Client: How does a nanobody grip a surface where oily side chains sit among acids and amides? That is the problem posed by this site on a bacterial addiction module antitoxin.

The target is: MEKYNIELTYSAEKALFQLSKEPIQKIMAAIQSLTENPYPVGCRKLSGEDGIYRIRVGTYRIIYSIHKKEILIKILKVGHRKEIYR

The starting nanobody is: EVQLQASGGGLVQAGGSLRLSCAASGRVLGIFYMAWFRQAPGKEREFVTAILVIVGQESYTDSVKGRFTISRDNAKNTVYLEMNSLKPEDTAVYYCATAKRMRSGSPSDPEGYSYWGQGTQVTVSS

Backbone model:
Amino acid sequence: MEKYNIELTYSAEKALFQLSKEPIQKIMAAIQSLTENPYPVGCRKLSGEDGIYRIRVGTYRIIYSIHKKEILIKILKVGHRKEIYR
Amino acid sequence: EVQLQASGGGLVQAGGSLRLSCAASGRVLGIFYMAWFRQAPGKEREFVTAILVIVGQESYTDSVKGRFTISRDNAKNTVYLEMNSLKPEDTAVYYCATAKRMRSGSPSDPEGYSYWGQGTQVTVSS
Repeated sequence: MEKYNIELTYSAEKALFQLSKEPIQKIMAAIQSLTENPYPVGCRKLSGEDGIYRIRVGTYRIIYSIHKKEILIKILKVGHRKEIYR
Repeated sequence: EVQLQASGGGLVQAGGSLRLSCAASGRVLGIFYMAWFRQAPGKEREFVTAILVIVGQESYTDSVKGRFTISRDNAKNTVYLEMNSLKPEDTAVYYCATAKRMRSGSPSDPEGYSYWGQGTQVTVSS
């Protein structure tokens, strides 16, 4: 399987810098794992959006898009499960 | 794009210390890694250290562990390299580099870095 590169959007970067050390470490480990497998166990395709997926890390959710032609994953949003869908 | 300005090099006796800085400007959002590499005359460029800027995780090549420390001032988009117990074999041009994409593999791979500074000379005499 092709090994993907990962970029952050401005929104995702800003959200990550606001987190405390323990959740940000777990979230970053999960994001790094997407380079090896963009479809990890428990990922969910979000309806209505082609190529957009979600993974869970504790109470946090990471929304990302897969760009197969560019072999690129963009991290679109990071947030607490109650806040990420608004 | 990102512009990197490295400074702080100089001539120092063995056992001495130097502090390098690398200031990033331009489009600085989205940087995953900031790193230092070095190149001695007649040798290939080699990895020294990197920091994963969001979490602050540090990586070091074995020959500098315990002697060198990388740090970042997030407000200034600047990284520092504190170099202690310097040895003649540390003599090199030191380059800072940044990566805006996280890749599989080690942060030690220079192919993962898109933006490079001009370098600053460090000379360690015996």

Consultant: It has to cover the nonpolar parts of the helices and strands without stranding the polar groups beside them. Every structure and binding effect here is a computed estimate that would need experiments to confirm. Residues are numbered sequentially along each chain, with no antibody scheme. Substitutions are always in the binder, and each mutant is compared with the template, the best design so far.

Client: Does the binder bind the target better with Y33T, in CDR1?

Consultant: No, it is predicted to bind worse. Y33 only grazes target Q32, yet with threonine there is no reliable pose. The ring may support the binder's own loops, though the contacts cannot show that.

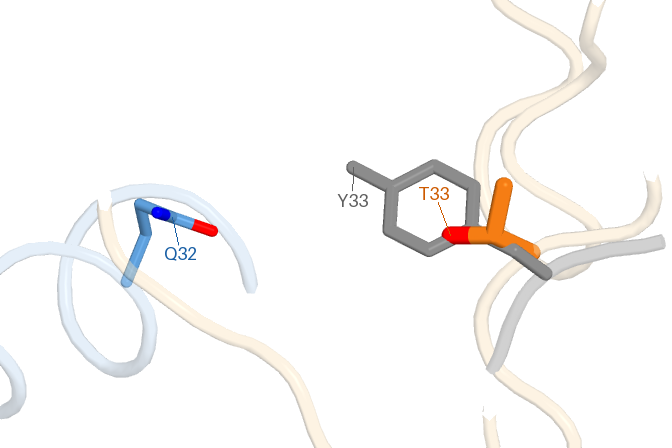
Y33T beside target Q32, with the old side chain gray, the new one orange and target residues blue. Here and below, any dashes link polar atoms that lie close in one sampled model; the text follows the consensus of the predictions, so the two can differ.

Client: Explain what V55T, in CDR2, does to binding.

Consultant: It enhances predicted binding and becomes the template. V55 lies against Q25 and M28 of a target helix, and T55 keeps the M28 contact. Threonine has valine's shape with a hydroxyl replacing a methyl, which may suit this partly polar spot, although no new hydrogen bond appears.

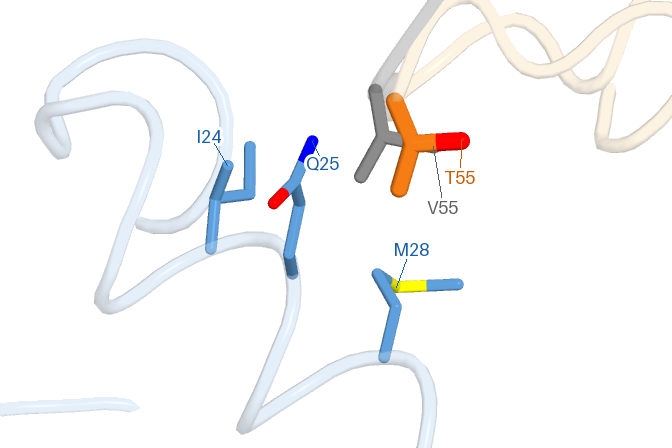
V55T with target I24, Q25 and M28.

Client: Is the G30L mutant, in CDR1, predicted to bind more strongly?

Consultant: No, it appears to bind far more weakly. Leucine keeps glycine's backbone hydrogen bond to target E13 and adds packing against it, while binder M102 gains target M28. Those gains don't explain the drop. Perhaps the loop needs a backbone shape that glycine adopts more easily.

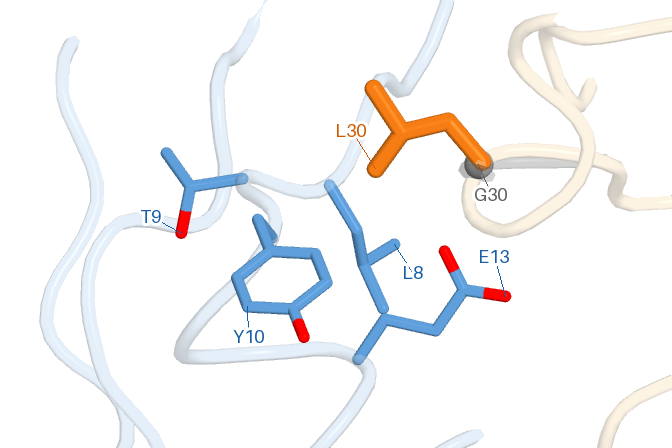
G30L with target L8, T9, Y10 and E13.

Client: What does Y33S do to the strength of the complex?

Consultant: It greatly weakens the modelled complex. The light touch on target Q32 goes, and although binder M102 picks up target I31, binder F32 loses target I6 and E7. With both small replacements faring badly, I infer that the tyrosine helps position its neighbor.

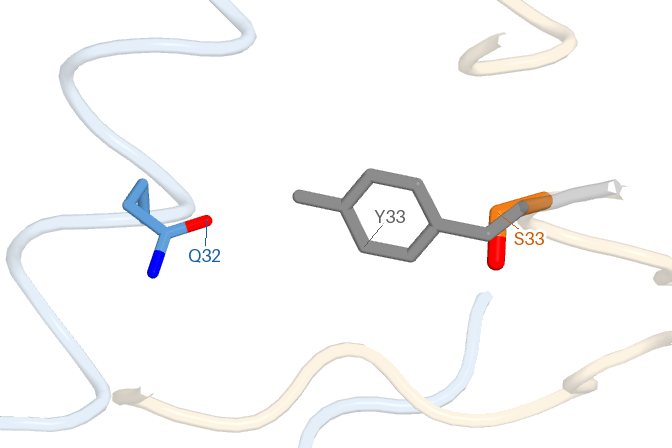
Y33S near target Q32.

Client: Does the binder do better with T55R?

Consultant: No, its predicted binding is far worse. Where threonine rests on target M28, arginine also reaches target A29 and hydrogen bonds to target Q25 and Q32. The extra contacts may not repay the cost of confining a long, charged side chain.

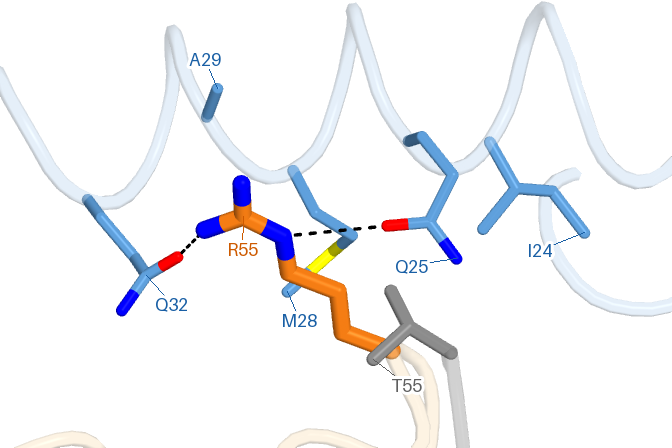
T55R with target I24, Q25, M28, A29 and Q32.

Client: Explain what K100V and R101Y do together in CDR3.

Consultant: They severely impair computed binding. K100 only brushes target I6 and E7, and valine brushes just I6. Y101 packs against target N5, E7 and L72 as arginine does, but cannot form its salt bridge to E7. That loss is a plausible cause, though the pair doesn't isolate it.

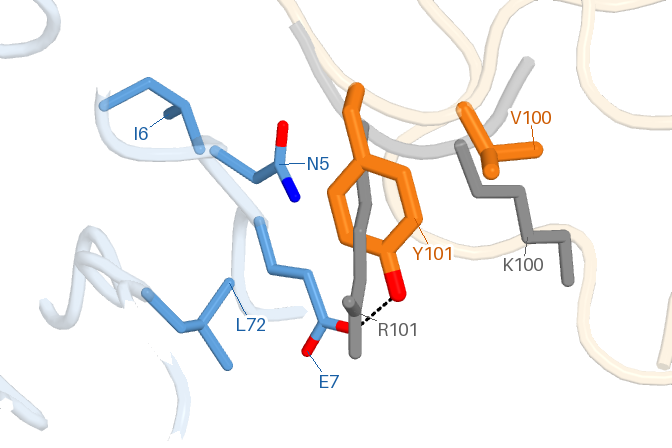
R101Y and K100V with target N5, I6, E7 and L72.

Client: Is the T55D mutant expected to bind more strongly?

Consultant: No, it appears to bind more weakly. Threonine's packing on target M28 gives way to glancing contact with target I24, Q25 and M28. A carboxylate is costly to take out of water, and probably makes a poor neighbor for methionine.

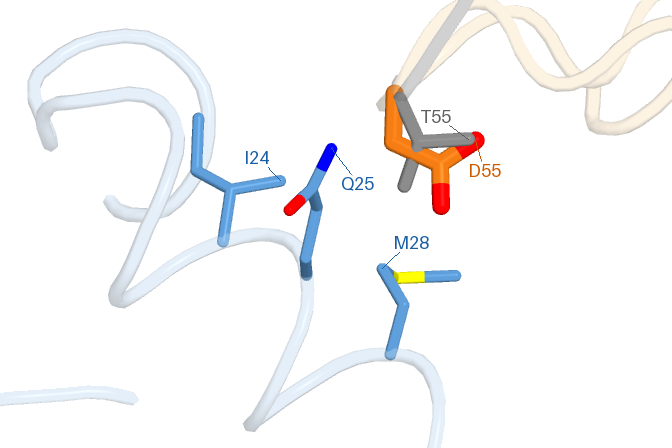
T55D with target I24, Q25 and M28.

Client: What does K100D alone do to the complex?

Consultant: It weakens it, by prediction. Both lysine and aspartate merely skim target I6 and E7, so the contacts give no explanation. Turning a positive charge negative near the acidic E7 may bring some repulsion.

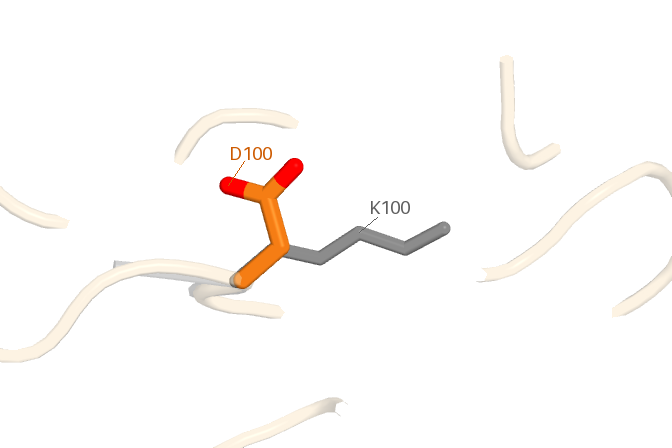
K100D, with no target residue close enough to be drawn.

Client: Does R101P make for better binding?

Consultant: No, the prediction is far worse, with no dependable placement on the target. Proline cannot reproduce arginine's salt bridge to target E7 or its long reach. It also restricts the backbone just before binder M102, whose main chain hydrogen bonds to that of target I6.

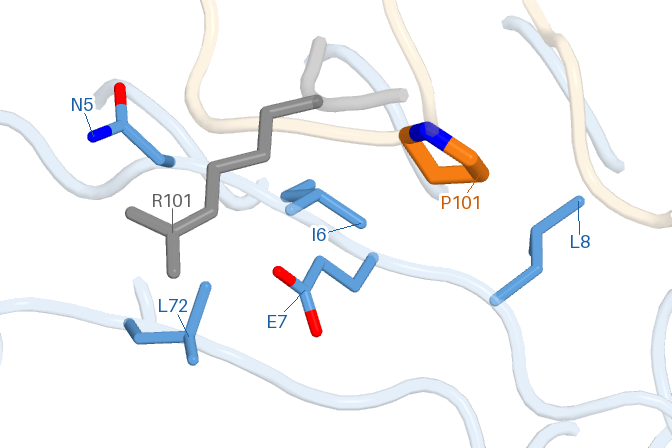
R101P laid onto the earlier design's pose, with target N5, I6, E7, L8 and L72.

Client: Explain the effect of M102L, in CDR3.

Consultant: It enhances modelled binding, so the template now carries V55T and M102L. Leucine keeps methionine's backbone hydrogen bond to target I6 and its packing on target Q32. Unchanged contacts leave the reason open, but a less flexible nonpolar side chain may settle here at lower cost.

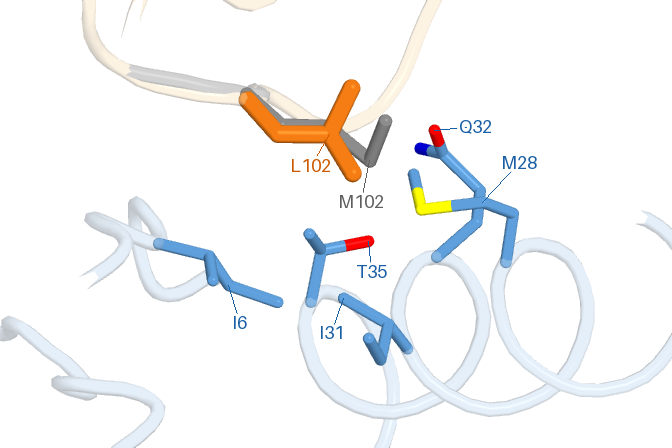
M102L with target I6, M28, I31, Q32 and T35.

Client: Is the V53W mutant, in CDR2, predicted to hold the target more strongly?

Consultant: No, it appears to bind more weakly. Valine and tryptophan both lie against target F17. The large ring finds no additional partner, and its bulk may be awkward for the loop.

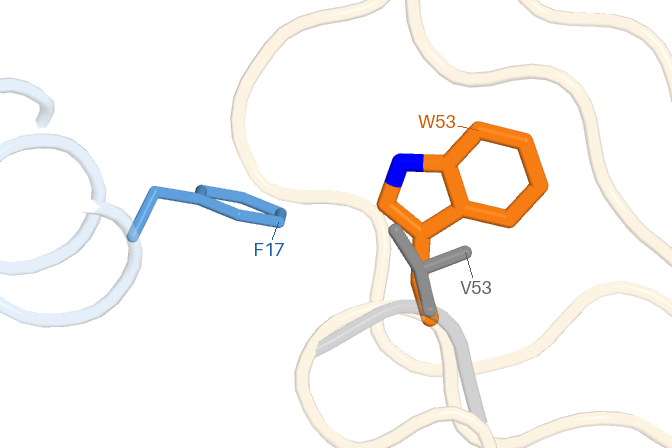
V53W beside target F17.

Client: What does F32Y, in CDR1, do to the strength of the complex?

Consultant: It is predicted to weaken it greatly. F32 packs against target strand residues I6, E7 and L8, and helix residue M28. Tyrosine hydrogen bonds to the L8 backbone but packs only on L8, and binder V53 loses target F17. Satisfying the hydroxyl seems to draw the ring from its mostly nonpolar seat.

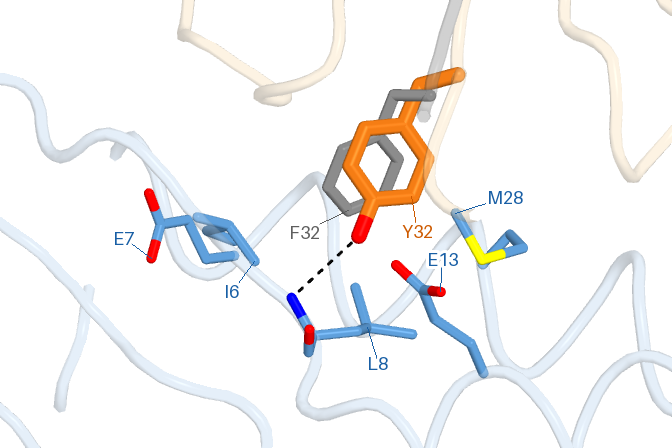
F32Y with target I6, E7, L8, E13 and M28.

Client: Does the binder bind better with L52S, in CDR2?

Consultant: No, worse in the prediction. Leucine is only just in contact with target M28, and serine has no lasting partner. Binder V53 and I54 both lose target F17, suggesting that L52 braces the loop that presents them.

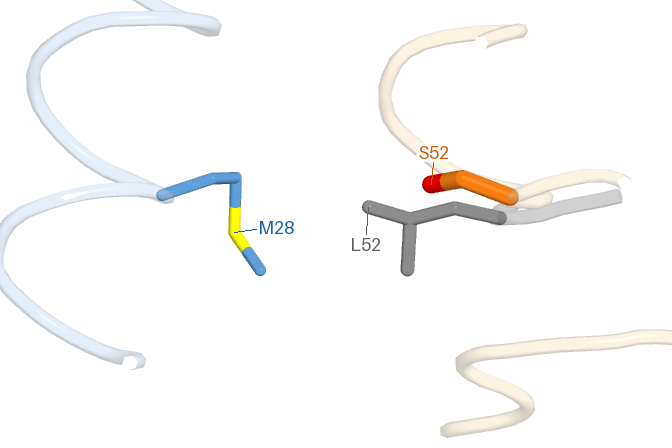
L52S near target M28.

Client: Explain what T55F does to binding.

Consultant: It sharply impairs predicted binding. In the current template, T55 touches target Q25 and M28. Phenylalanine trades Q25 for target L16 and I24, which binder I54 already covers. Meanwhile I54 loses target M28 and binder V53 loses target F17, so the ring probably displaces its neighbors.

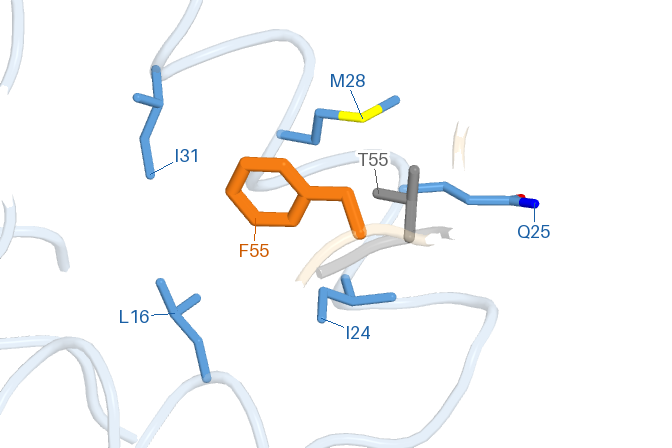
T55F with target L16, I24, Q25, M28 and I31.

Client: Is the R101L mutant expected to bind more strongly?

Consultant: No, it appears to bind far more weakly. Leucine retains target N5 but gives up the salt bridge and the packing on target E7 and L72. This single substitution suggests that arginine's charge and reach matter along the strand.

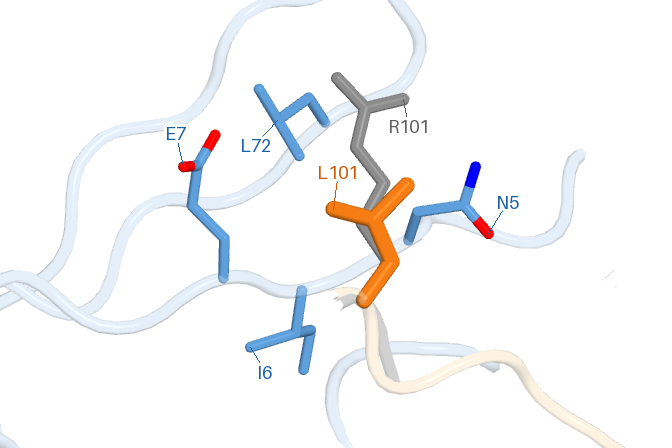
R101L with target N5, I6, E7 and L72.

Client: What do F32R and I54W together do to the complex?

Consultant: They weaken it greatly in the model, and no trustworthy pose emerges. In the template, F32 covers the target strand around L8, and I54 covers target L16, F17, I24 and M28. A charge in that oily region or an oversized ring could be responsible, and the pair cannot tell us which.

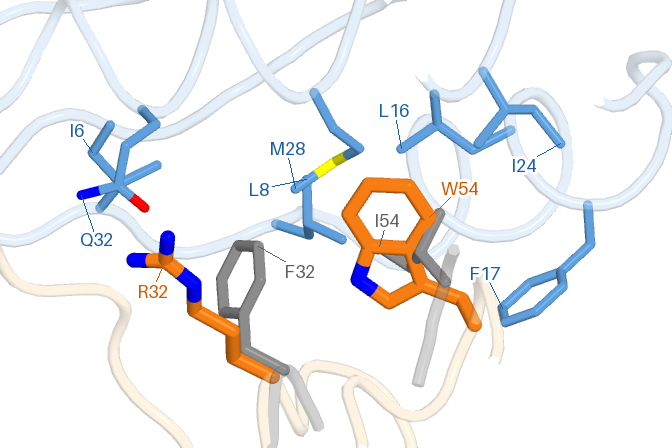
I54W and F32R laid onto the earlier design's pose, with target I6, L8, L16, F17, I24, M28 and Q32.

Client: Does the binder bind better with I54F in CDR2 and R103T in CDR3?

Consultant: Yes, it is predicted to bind better, and both join the template. F54 keeps isoleucine's partners and extends to target L8 and E13, while T103 retains arginine's backbone hydrogen bond to target Q32. Binder T55 gains target I24, and binder L102 gains target I31. In exchange, binder F32 loses target E7, binder R101 loses target L72, and binder S104 packs against target E36 instead of hydrogen bonding to it. Fuller coverage of the nonpolar patch is a reasonable explanation, but neither substitution can be credited alone.

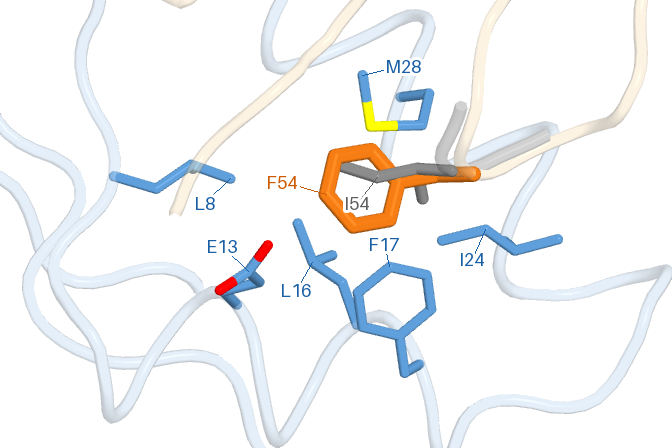
I54F with target L8, E13, L16, F17, I24 and M28.

Client: Explain what F54G and R101A do together.

Consultant: They badly impair computed binding, leaving the pose uncertain. Glycine removes the ring spanning the target's nonpolar patch, and alanine removes the charge that pairs with target E7. Both losses could matter, and their shares cannot be separated.

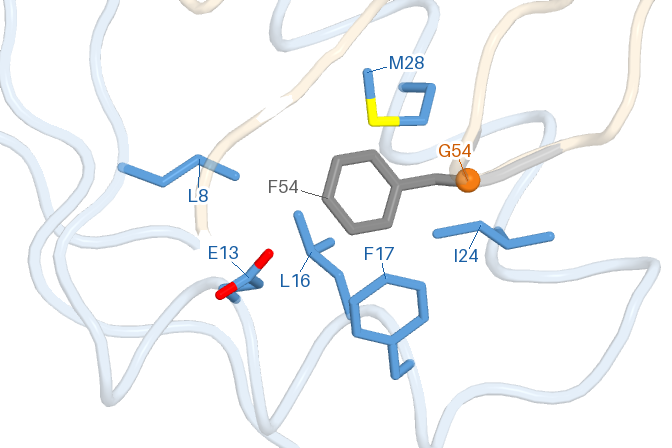
F54G laid onto the earlier design's pose, with target L8, E13, L16, F17, I24 and M28.

Client: Which design is best overall?

Consultant: The one carrying I54F, V55T, M102L and R103T. It is predicted to bind far better than the start, and its modelled interface is confident.

Its sequence is: EVQLQASGGGLVQAGGSLRLSCAASGRVLGIFYMAWFRQAPGKEREFVTAILVFTGQESYTDSVKGRFTISRDNAKNTVYLEMNSLKPEDTAVYYCATAKRLTSGSPSDPEGYSYWGQGTQVTVSS

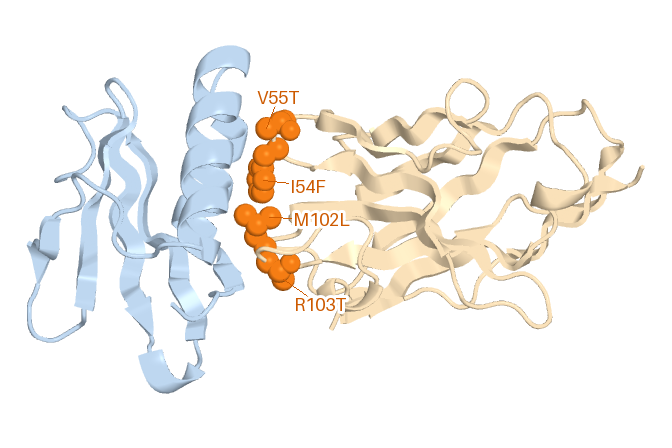
The whole final complex, with the target pale blue, the binder pale orange and side chains that differ from the start as orange spheres.

Client: So what does this target want from a binder?

Consultant: The predictions favor a nonpolar center, with binder F32 on target I6, L8 and M28, and binder F54 reaching across to target L16, F17 and I24, though F54's benefit is seen only alongside T103. Next to these, they favor modest side chains: binder V53 on target F17, and a small, uncharged T55 against the helix.

Along the target strand, they favor binder R101 for its salt bridge to target E7, and binder L102 for nonpolar packing beside its backbone bond to target I6. At the margins, binder L29 rests on target Y10 and E13, and binder S104 on target K3 and E36, while the backbones of binder G30 and T103 bond to target E13 and Q32 respectively.

They disfavor leucine at binder position 30, a hydroxyl on the ring at 32, tryptophan at 53, bulk or charge at 55, an acid at 100 and loss of the arginine at 101. They also disfavor shrinking binder Y33 or L52, which hardly meet the target but seem to support the residues that do.